A binder for this site has to solve a mixed chemical problem. The surface is largely helical, with acidic and amide side chains lying among leucines and aromatic rings, so covering its greasy patches also means finding partners for the polar groups beside them. The target is a transposase IS110-like N-terminal domain-containing protein from Lactobacillus, and the binder is an antibody Fv.

Target sequence: MKQNIIFGIDVSSKSSTVCVVIDRIKQGETFKITNDSFGYQDLLDRLNQYLITPLVVFEATGVYSLSLQAFFRRLSYQVFKA

Starting Fv: VH: EVQLQESGPSLVKPSQTLSLTCSVTGDSMRIILWSWIRKFPGNKLEYMGYITGKTMSYYHPSLKSRISITRDTSKNQYYLQLNSVTTEDTATYYCASYNGDVWGAGTTVTVSS VL: DIVLTQSPATLSVTPGDSVSLSCRASQSVRKHVHWYQQKSHESPRLLIKYASELLSGIPSRFSGSGSGTDFTLSINSVETEDFGMYFCQQRNPDSNTFGGGTKLEIK

This is the structural model for those sequences.
Amino acid sequence: MKQNIIFGIDVSSKSSTVCVVIDRIKQGETFKITNDSFGYQDLLDRLNQYLITPLVVFEATGVYSLSLQAFFRRLSYQVFKA
Amino acid sequence: EVQLQESGPSLVKPSQTLSLTCSVTGDSMRIILWSWIRKFPGNKLEYMGYITGKTMSYYHPSLKSRISITRDTSKNQYYLQLNSVTTEDTATYYCASYNGDVWGAGTTVTVSS
Amino acid sequence: DIVLTQSPATLSVTPGDSVSLSCRASQSVRKHVHWYQQKSHESPRLLIKYASELLSGIPSRFSGSGSGTDFTLSINSVETEDFGMYFCQQRNPDSNTFGGGTKLEIK
Repeated sequence: MKQNIIFGIDVSSKSSTVCVVIDRIKQGETFKITNDSFGYQDLLDRLNQYLITPLVVFEATGVYSLSLQAFFRRLSYQVFKA
Repeated sequence: EVQLQESGPSLVKPSQTLSLTCSVTGDSMRIILWSWIRKFPGNKLEYMGYITGKTMSYYHPSLKSRISITRDTSKNQYYLQLNSVTTEDTATYYCASYNGDVWGAGTTVTVSS
Repeated sequence: DIVLTQSPATLSVTPGDSVSLSCRASQSVRKHVHWYQQKSHESPRLLIKYASELLSGIPSRFSGSGSGTDFTLSINSVETEDFGMYFCQQRNPDSNTFGGGTKLEIK
């Protein structure tokens, strides 16, 4: 059975809020990451816990998503803008 | 249950290229961030690098000019190449998940004439 | 590059003793320190992630604390199976280093 794992990321100026959804069911509480290498490390560790590659979708106002996009581009990890 | 197993030569001559394979079995559907780590005589660990996606790799700065980490997703295998080895590269080589929760058994490589 | 300094290098104890192992970072790593055990002829085993989060299956006598630059691994009432090497690691996408290790040995 194939799971559908989605990380929804709402990007703000200093931090981003992450929601994990598996088969349309929210998993636990949302959590925040800082928009820096420490926050991106937290996100990377969480992505690497799943049996299949999660789909990453982000939403941002203005230029705040550029560092997040650059991070995923360095990983060759495809992400989608909402 | 993900299992990792290193394979490759146990003896390599100086100036040659060390080539190792990491075979992944079990829950191989995880997001693929895999690492190579080595342990020197004297119990010192060195993080060598990791691979992200299909082609991008991150390396320890001292190894950057001679290390390559690649993968073949169809075979569930990851590879380490270390060029121009010296006796200082004698170590036990491990492949491991990026998060460090799964490690291979390790393979000892001696660099000697 | 971030240097992790572990102390002491060797800690000789009798089973039943409680011990603390130190890991100090050259700059703040917040809580991004992870602790490993490596016994003779075995691969490293992750004990604690993010300074204090004990992995499933690890005995509760192990605990971790610290943030910023100073981190501690504690073992309450050492058992004979606990002897071996202990390493701290900091992990960041652009930097990933291990400490020099602490050998826990029987007195």

Every structure here is computed, and each change in binding is a model's estimate rather than a measurement. Heavy- and light-chain residues carry H: and L:, target residues have no prefix, and numbering is sequential along each chain. Each trial modifies the incumbent, the best design so far.

## Trial 1: CDR-H1

The swaps are H:S28->G/H:I31->R/H:L33->M. H:S28 has no steady contact, H:I31 grazes N48, Y50 and T53, and H:L33 packs against L44 and N48. With these swaps included, the binder is predicted to outbind the start, and it becomes the incumbent.

Methionine keeps the leucine's partners, glycine brushes L51, and arginine skims N48, Y50 and L51. A few contacts elsewhere disappear, so the gain has no obvious explanation or single source.

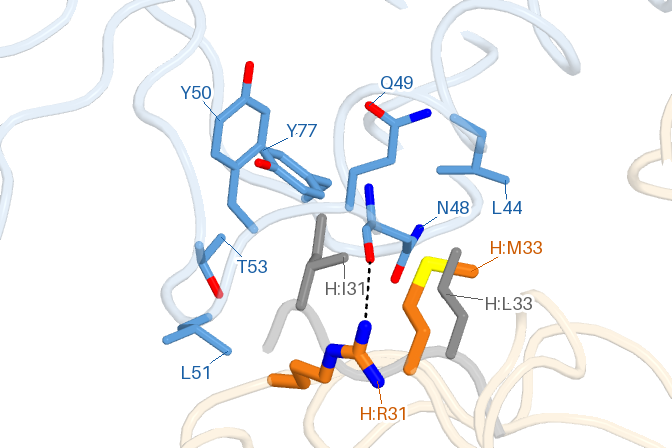
H:I31->R/H:L33->M near L44, N48, Y50 and L51, with old side chains gray, new ones orange and target residues blue. Each close-up shows one of several predicted models, with close polar atoms joined by dashes; the description keeps to bonds found in a majority of the models.

## Trial 2: A ring in CDR-H2

H:S57->F replaces a serine that lightly touches R74 and L75. The predicted hold on the target is looser.

Phenylalanine packs against both residues, but H:Y50 loses its packing on L75. The ring may simply compete with a neighbor for the same surface.

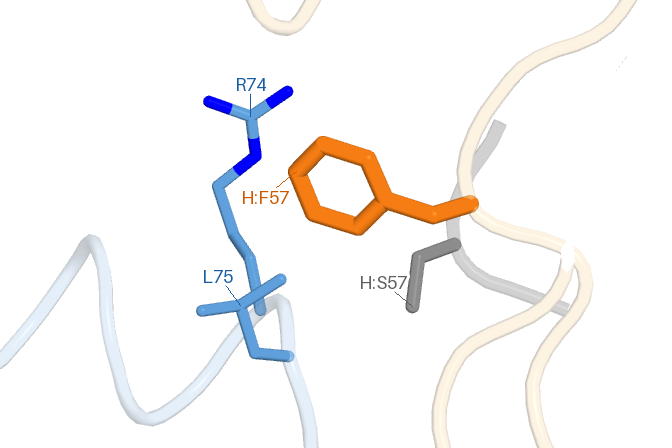
H:S57->F beside R74 and L75.

## Trial 3: CDR-H1 and CDR-H2

In H:R31->Q/H:I32->P/H:Y50->R, the old H:R31 skims the loop around Y50, H:I32 rests on T53 and Y77, and H:Y50 rests on L75. The variant is expected to be far less able to bind.

No reliable pose emerges. Proline could distort CDR-H1, though any of the swaps might be responsible.

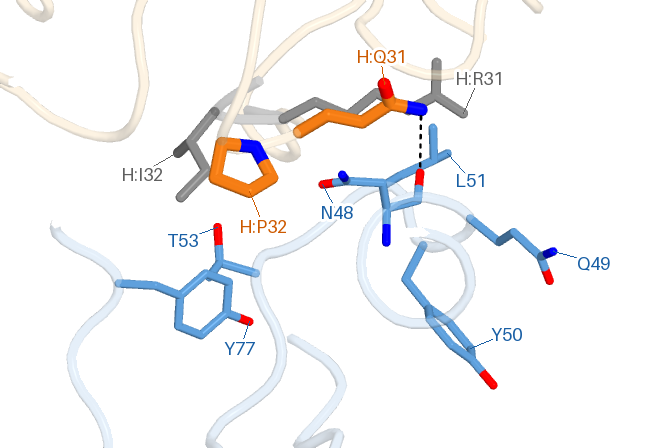
H:R31->Q/H:I32->P with N48, Y50, T53 and Y77.

## Trial 4: Across three loops

H:S57->G/H:N99->I/L:D94->E alters the serine near L75, an asparagine hydrogen-bonded to the backbone of D45 and N48, and an aspartate salt-bridged to R74. This binder is predicted to fall far short of the incumbent.

Glutamate keeps the bridge, and glycine makes no steady contact. Isoleucine packs against D45, N48 and Q49 but cannot replace the amide's hydrogen bonds, a plausible cost.

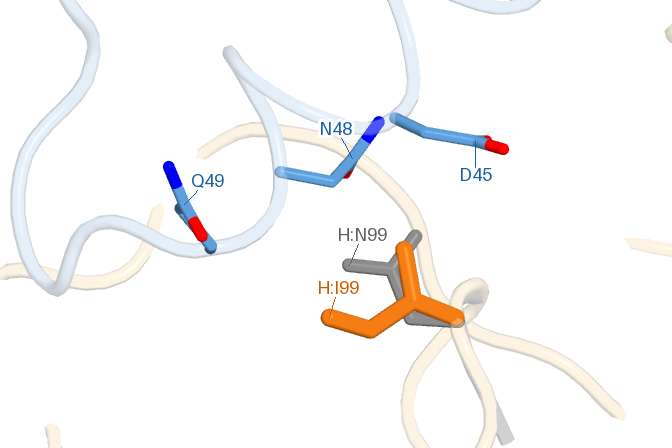
H:N99->I beside D45, N48 and Q49.

## Trial 5: Smaller side chains

H:M29->S/H:S57->A/H:N99->T changes a methionine with no steady target contact, along with the same serine and backbone-bonding asparagine. The modelled grip is much looser.

Threonine only packs against D45, and the other new residues make no lasting contact. Both H:N99 replacements forfeit the backbone bonds, which suggests that the amide matters, although neither is tested alone.

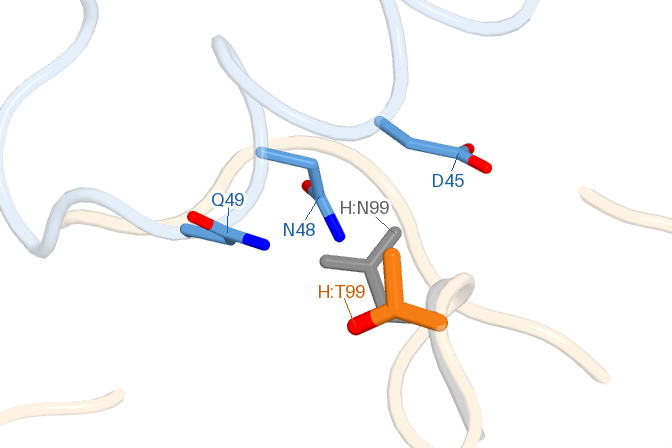
H:N99->T beside D45, N48 and Q49.

## Trial 6: Two arginines and a tyrosine

The swaps are H:R30->T/H:Y50->H/L:R91->Q. H:R30 brushes L51, I52 and T53, H:Y50 lies against L75, and L:R91 forms a salt bridge with D45. The prediction is a binder far less able to engage the target.

Its placement is too uncertain for reading contacts. Removing the positive partner of D45 is one possible cause.

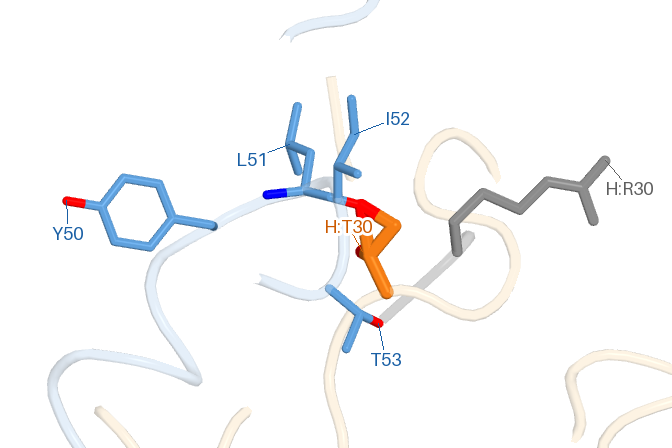
H:R30->T with Y50, L51, I52 and T53.

## Trial 7: CDR-H1 and CDR-H3

H:G28->P/H:R30->Q/H:Y98->W replaces two residues that graze L51 and a tyrosine that hydrogen-bonds to Q41 while packing on L44. With this set, the binder is expected to trail the incumbent badly.

Proline packs on L51, and glutamine brushes it. Tryptophan covers Q41 and L44 without the tyrosine's hydrogen bond, and H:N99 loses its bond to the D45 backbone. These polar losses may outweigh the added packing.

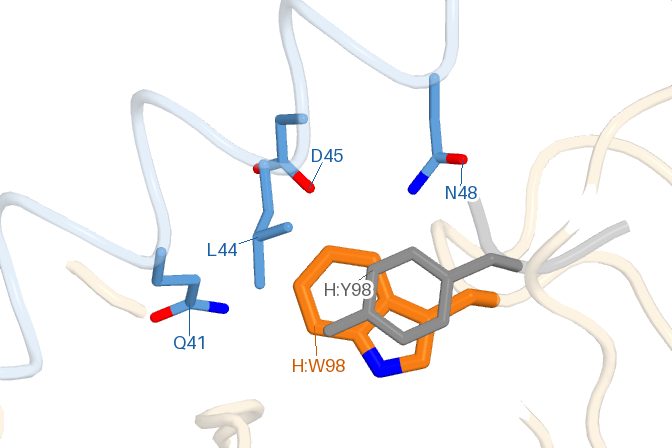
H:Y98->W among Q41, L44, D45 and N48.

## Trial 8: One hydroxyl

H:S57->A trims the serine at the edge of R74 and L75. The computed hold is looser.

Alanine just reaches L75, and H:Y98 comes off L44. Since phenylalanine also loses here, a small polar group may suit the position, though its faint contacts hardly explain why.

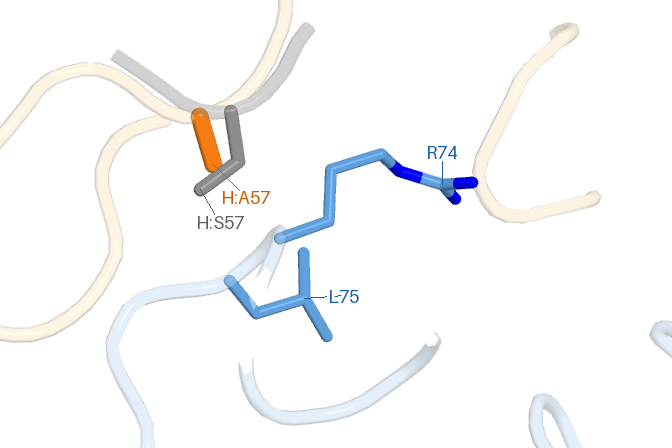
H:S57->A beside R74 and L75.

## Trial 9: Three packing residues

H:I32->Q/H:M33->S/H:Y50->V changes the residues that cover T53 and Y77, L44 and N48, and L75, respectively. The variant is predicted to be much less able to bind.

The model finds no convincing arrangement. Making three packing side chains smaller or more polar probably removes too much nonpolar surface.

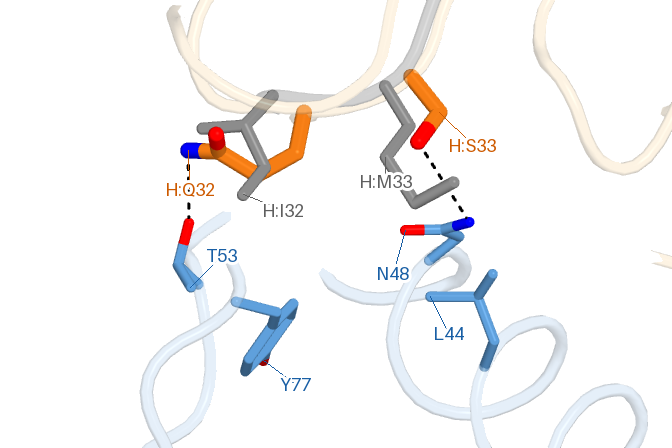
H:I32->Q/H:M33->S with L44, N48, T53 and Y77.

## Trial 10: A charge in CDR-H2

H:Y50->R, now alone, replaces the ring lying against L75. The binder is predicted to underperform the incumbent by a wide margin.

Arginine scarcely reaches L75, and H:Y98 loses L44, while new backbone bonds from CDR-H1 to N48 fail to compensate. A flexible, charged side chain is probably a poor substitute for tyrosine beside a leucine. This swap could by itself account for much of the loss in trial 3.

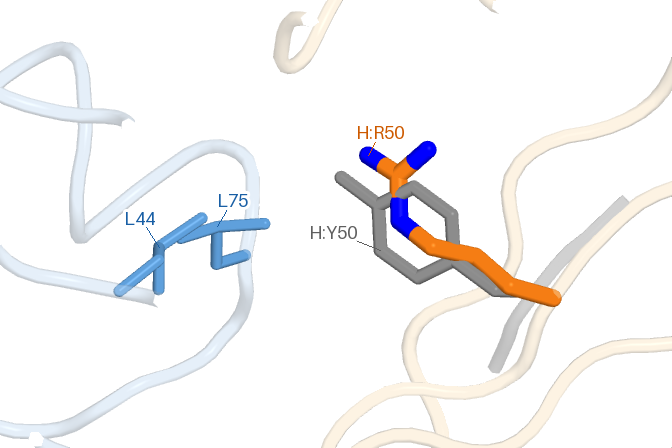
H:Y50->R with L44 and L75.

## Trial 11: CDR-H1 and both third loops

The swaps are H:R31->S/H:Y98->T/L:P93->K. H:R31 skims the Y50 loop, H:Y98 engages Q41 and L44, and L:P93 packs against Q41 and F71. The expected grip is far looser.

Serine loses contact, and threonine only grazes N48. Lysine packs on S37, Y40 and F71 and gains a backbone bond to S37, but its charge sits near R74, whose bridge to L:D94 disappears. Repulsion and the missing tyrosine may both contribute.

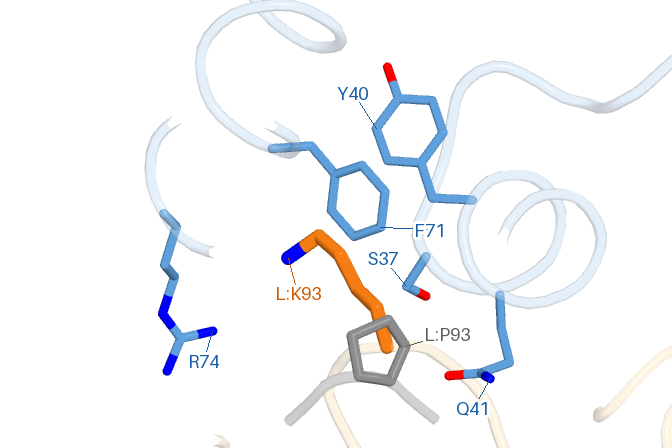
L:P93->K among S37, Y40, Q41, F71 and R74.

## Trial 12: All three heavy loops

H:M33->L/H:T55->H/H:Y98->K restores the original leucine at the L44 and N48 contact, replaces a threonine hydrogen-bonded to S76, and removes the tyrosine at Q41. The modelled variant is far less able to bind.

No dependable pose results. Leucine is tolerated in the starting design, so suspicion falls mainly on the other swaps.

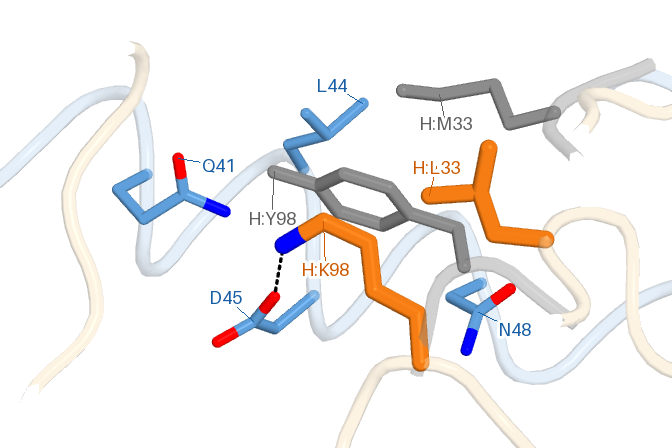
H:M33->L/H:Y98->K with Q41, L44, D45 and N48.

## Trial 13: A larger aromatic

H:Y98->W on its own replaces the tyrosine that bonds to Q41 and rests on L44. With it, the binder is predicted to lag far behind the incumbent.

Tryptophan packs against Q41, L44 and D45, and L:R91 gains a backbone bond to Q41. Yet the tyrosine's hydrogen bond and the H:N99 bond to D45 both vanish, as in trial 7. The site seems to need tyrosine's particular size and hydroxyl.

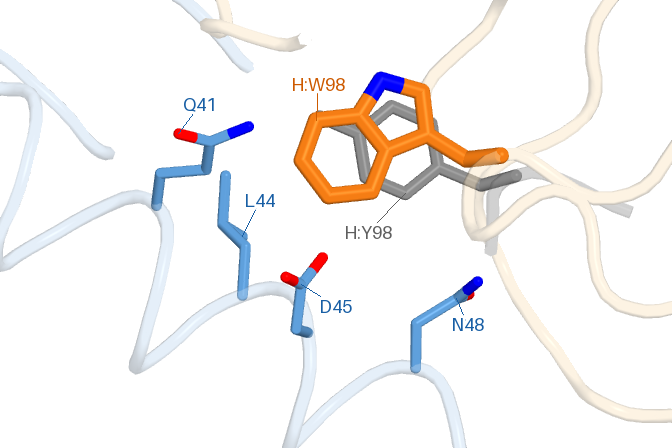
H:Y98->W against Q41, L44 and D45, with N48 nearby.

## Trial 14: Tyrosines out and in

The swaps are H:Y98->R/L:Y50->T/L:P93->Y. H:Y98 holds Q41 and L44, L:Y50 hydrogen-bonds to D42 and D45, and L:P93 meets Q41 and F71. The predicted hold is much looser.

The complex has no trustworthy pose. Losing two hydrogen-bonding tyrosines from the same helix is a likely cause, but the swaps cannot be separated.

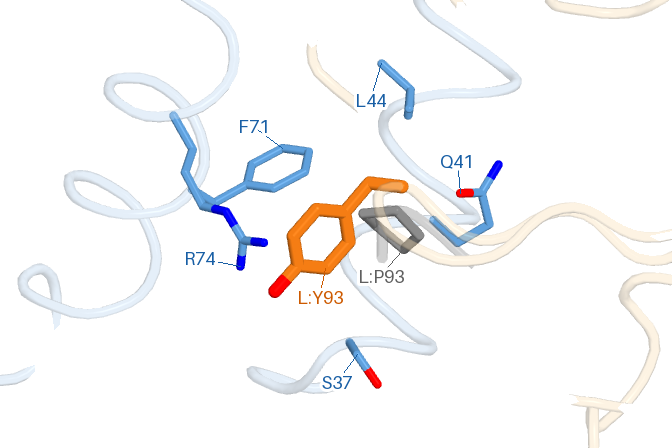
L:P93->Y with S37, Q41, L44, F71 and R74.

## Trial 15: An isomer in CDR-H1

H:I32->L moves a methyl branch in the side chain packed against T53 and Y77. The variant is expected to be better able to bind, and it becomes the incumbent.

Leucine keeps both partners. H:M33 gains a backbone bond to N48 and L:P93 reaches L44, though H:Y50 leaves L75. The altered branching may let the loop settle more comfortably while keeping the contact nonpolar.

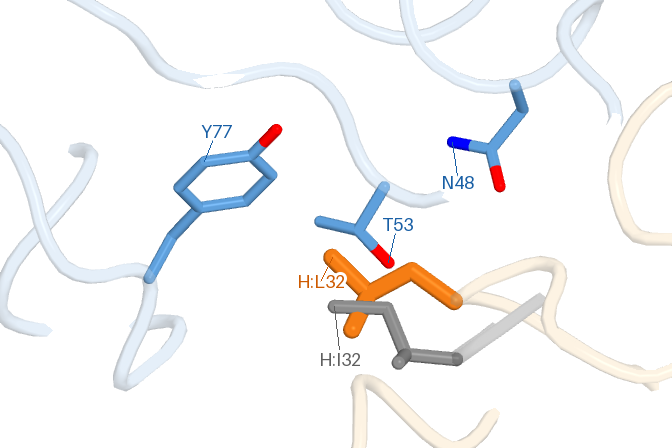
H:I32->L with N48, T53 and Y77.

## Trial 16: CDR-H2 and both third loops

The swaps are H:T52->S/H:G100->L/L:D94->Y. H:T52 packs on L75, H:G100 has no steady contact, and L:D94 bridges to R74. With these included, the binder is predicted to outbind the incumbent, and it takes its place.

Serine keeps the packing and bonds to the L75 backbone, leucine makes no steady contact, and tyrosine trades the salt bridge for packing on S37 and F71. H:Y50 returns to L75, and H:R31 bonds to the Y50 backbone and packs on L51, while the contacts gained in trial 15 lapse. Aromatic packing may be worth more than the bridge, but the credit belongs to the set.

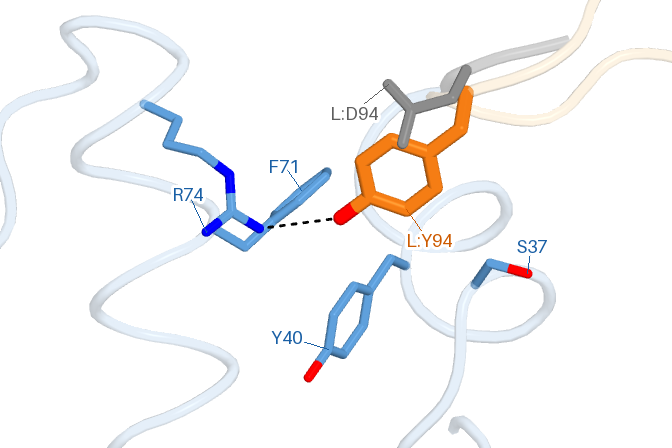
L:D94->Y among S37, Y40, F71 and R74.

## What the target wants

The best design carries the swaps from trials 1, 15 and 16. Its modelled interface is confident, and it is predicted to bind far better than the start.

Final Fv: VH: EVQLQESGPSLVKPSQTLSLTCSVTGDGMRRLMWSWIRKFPGNKLEYMGYISGKTMSYYHPSLKSRISITRDTSKNQYYLQLNSVTTEDTATYYCASYNLDVWGAGTTVTVSS VL: DIVLTQSPATLSVTPGDSVSLSCRASQSVRKHVHWYQQKSHESPRLLIKYASELLSGIPSRFSGSGSGTDFTLSINSVETEDFGMYFCQQRNPYSNTFGGGTKLEIK

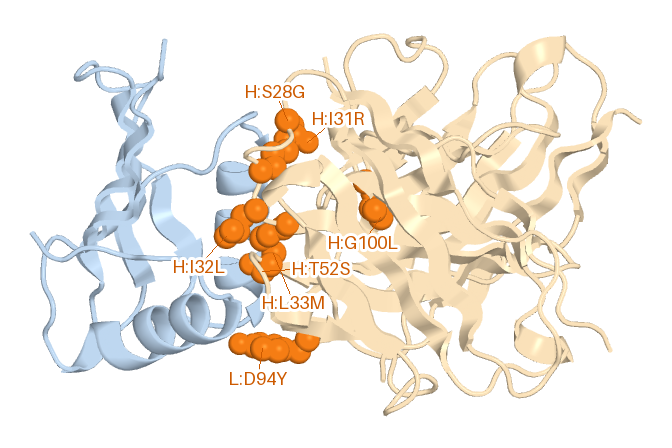
The whole final complex, with the target pale blue, the binder pale orange and side chains that differ from the start as orange spheres.

Along the helix bearing Q41 and D45, the predictions favor well-placed polar groups: tyrosine at H:98 and, on less direct evidence, asparagine at H:99. The light chain complements the acidic patch, with L:R30 pairing with D36, L:R91 with D45, and L:H32 and L:Y50 bonding to D42, though none is tested alone.

Around this core, the predictions favor nonpolar packing: leucine at H:32 against T53 and Y77, methionine at H:33 against L44, tyrosine at H:50 against L75, and proline and tyrosine at L:93 and L:94 against F71. Small hydroxyl side chains at H:52, H:55 and H:57 appear to suit the edge near L75 and S76.

The clearest things to avoid are tryptophan at H:98, arginine at H:50, and phenylalanine or alanine at H:57. Positive charge near R74 is also suspect, as is any added packing that costs the central hydrogen bonds.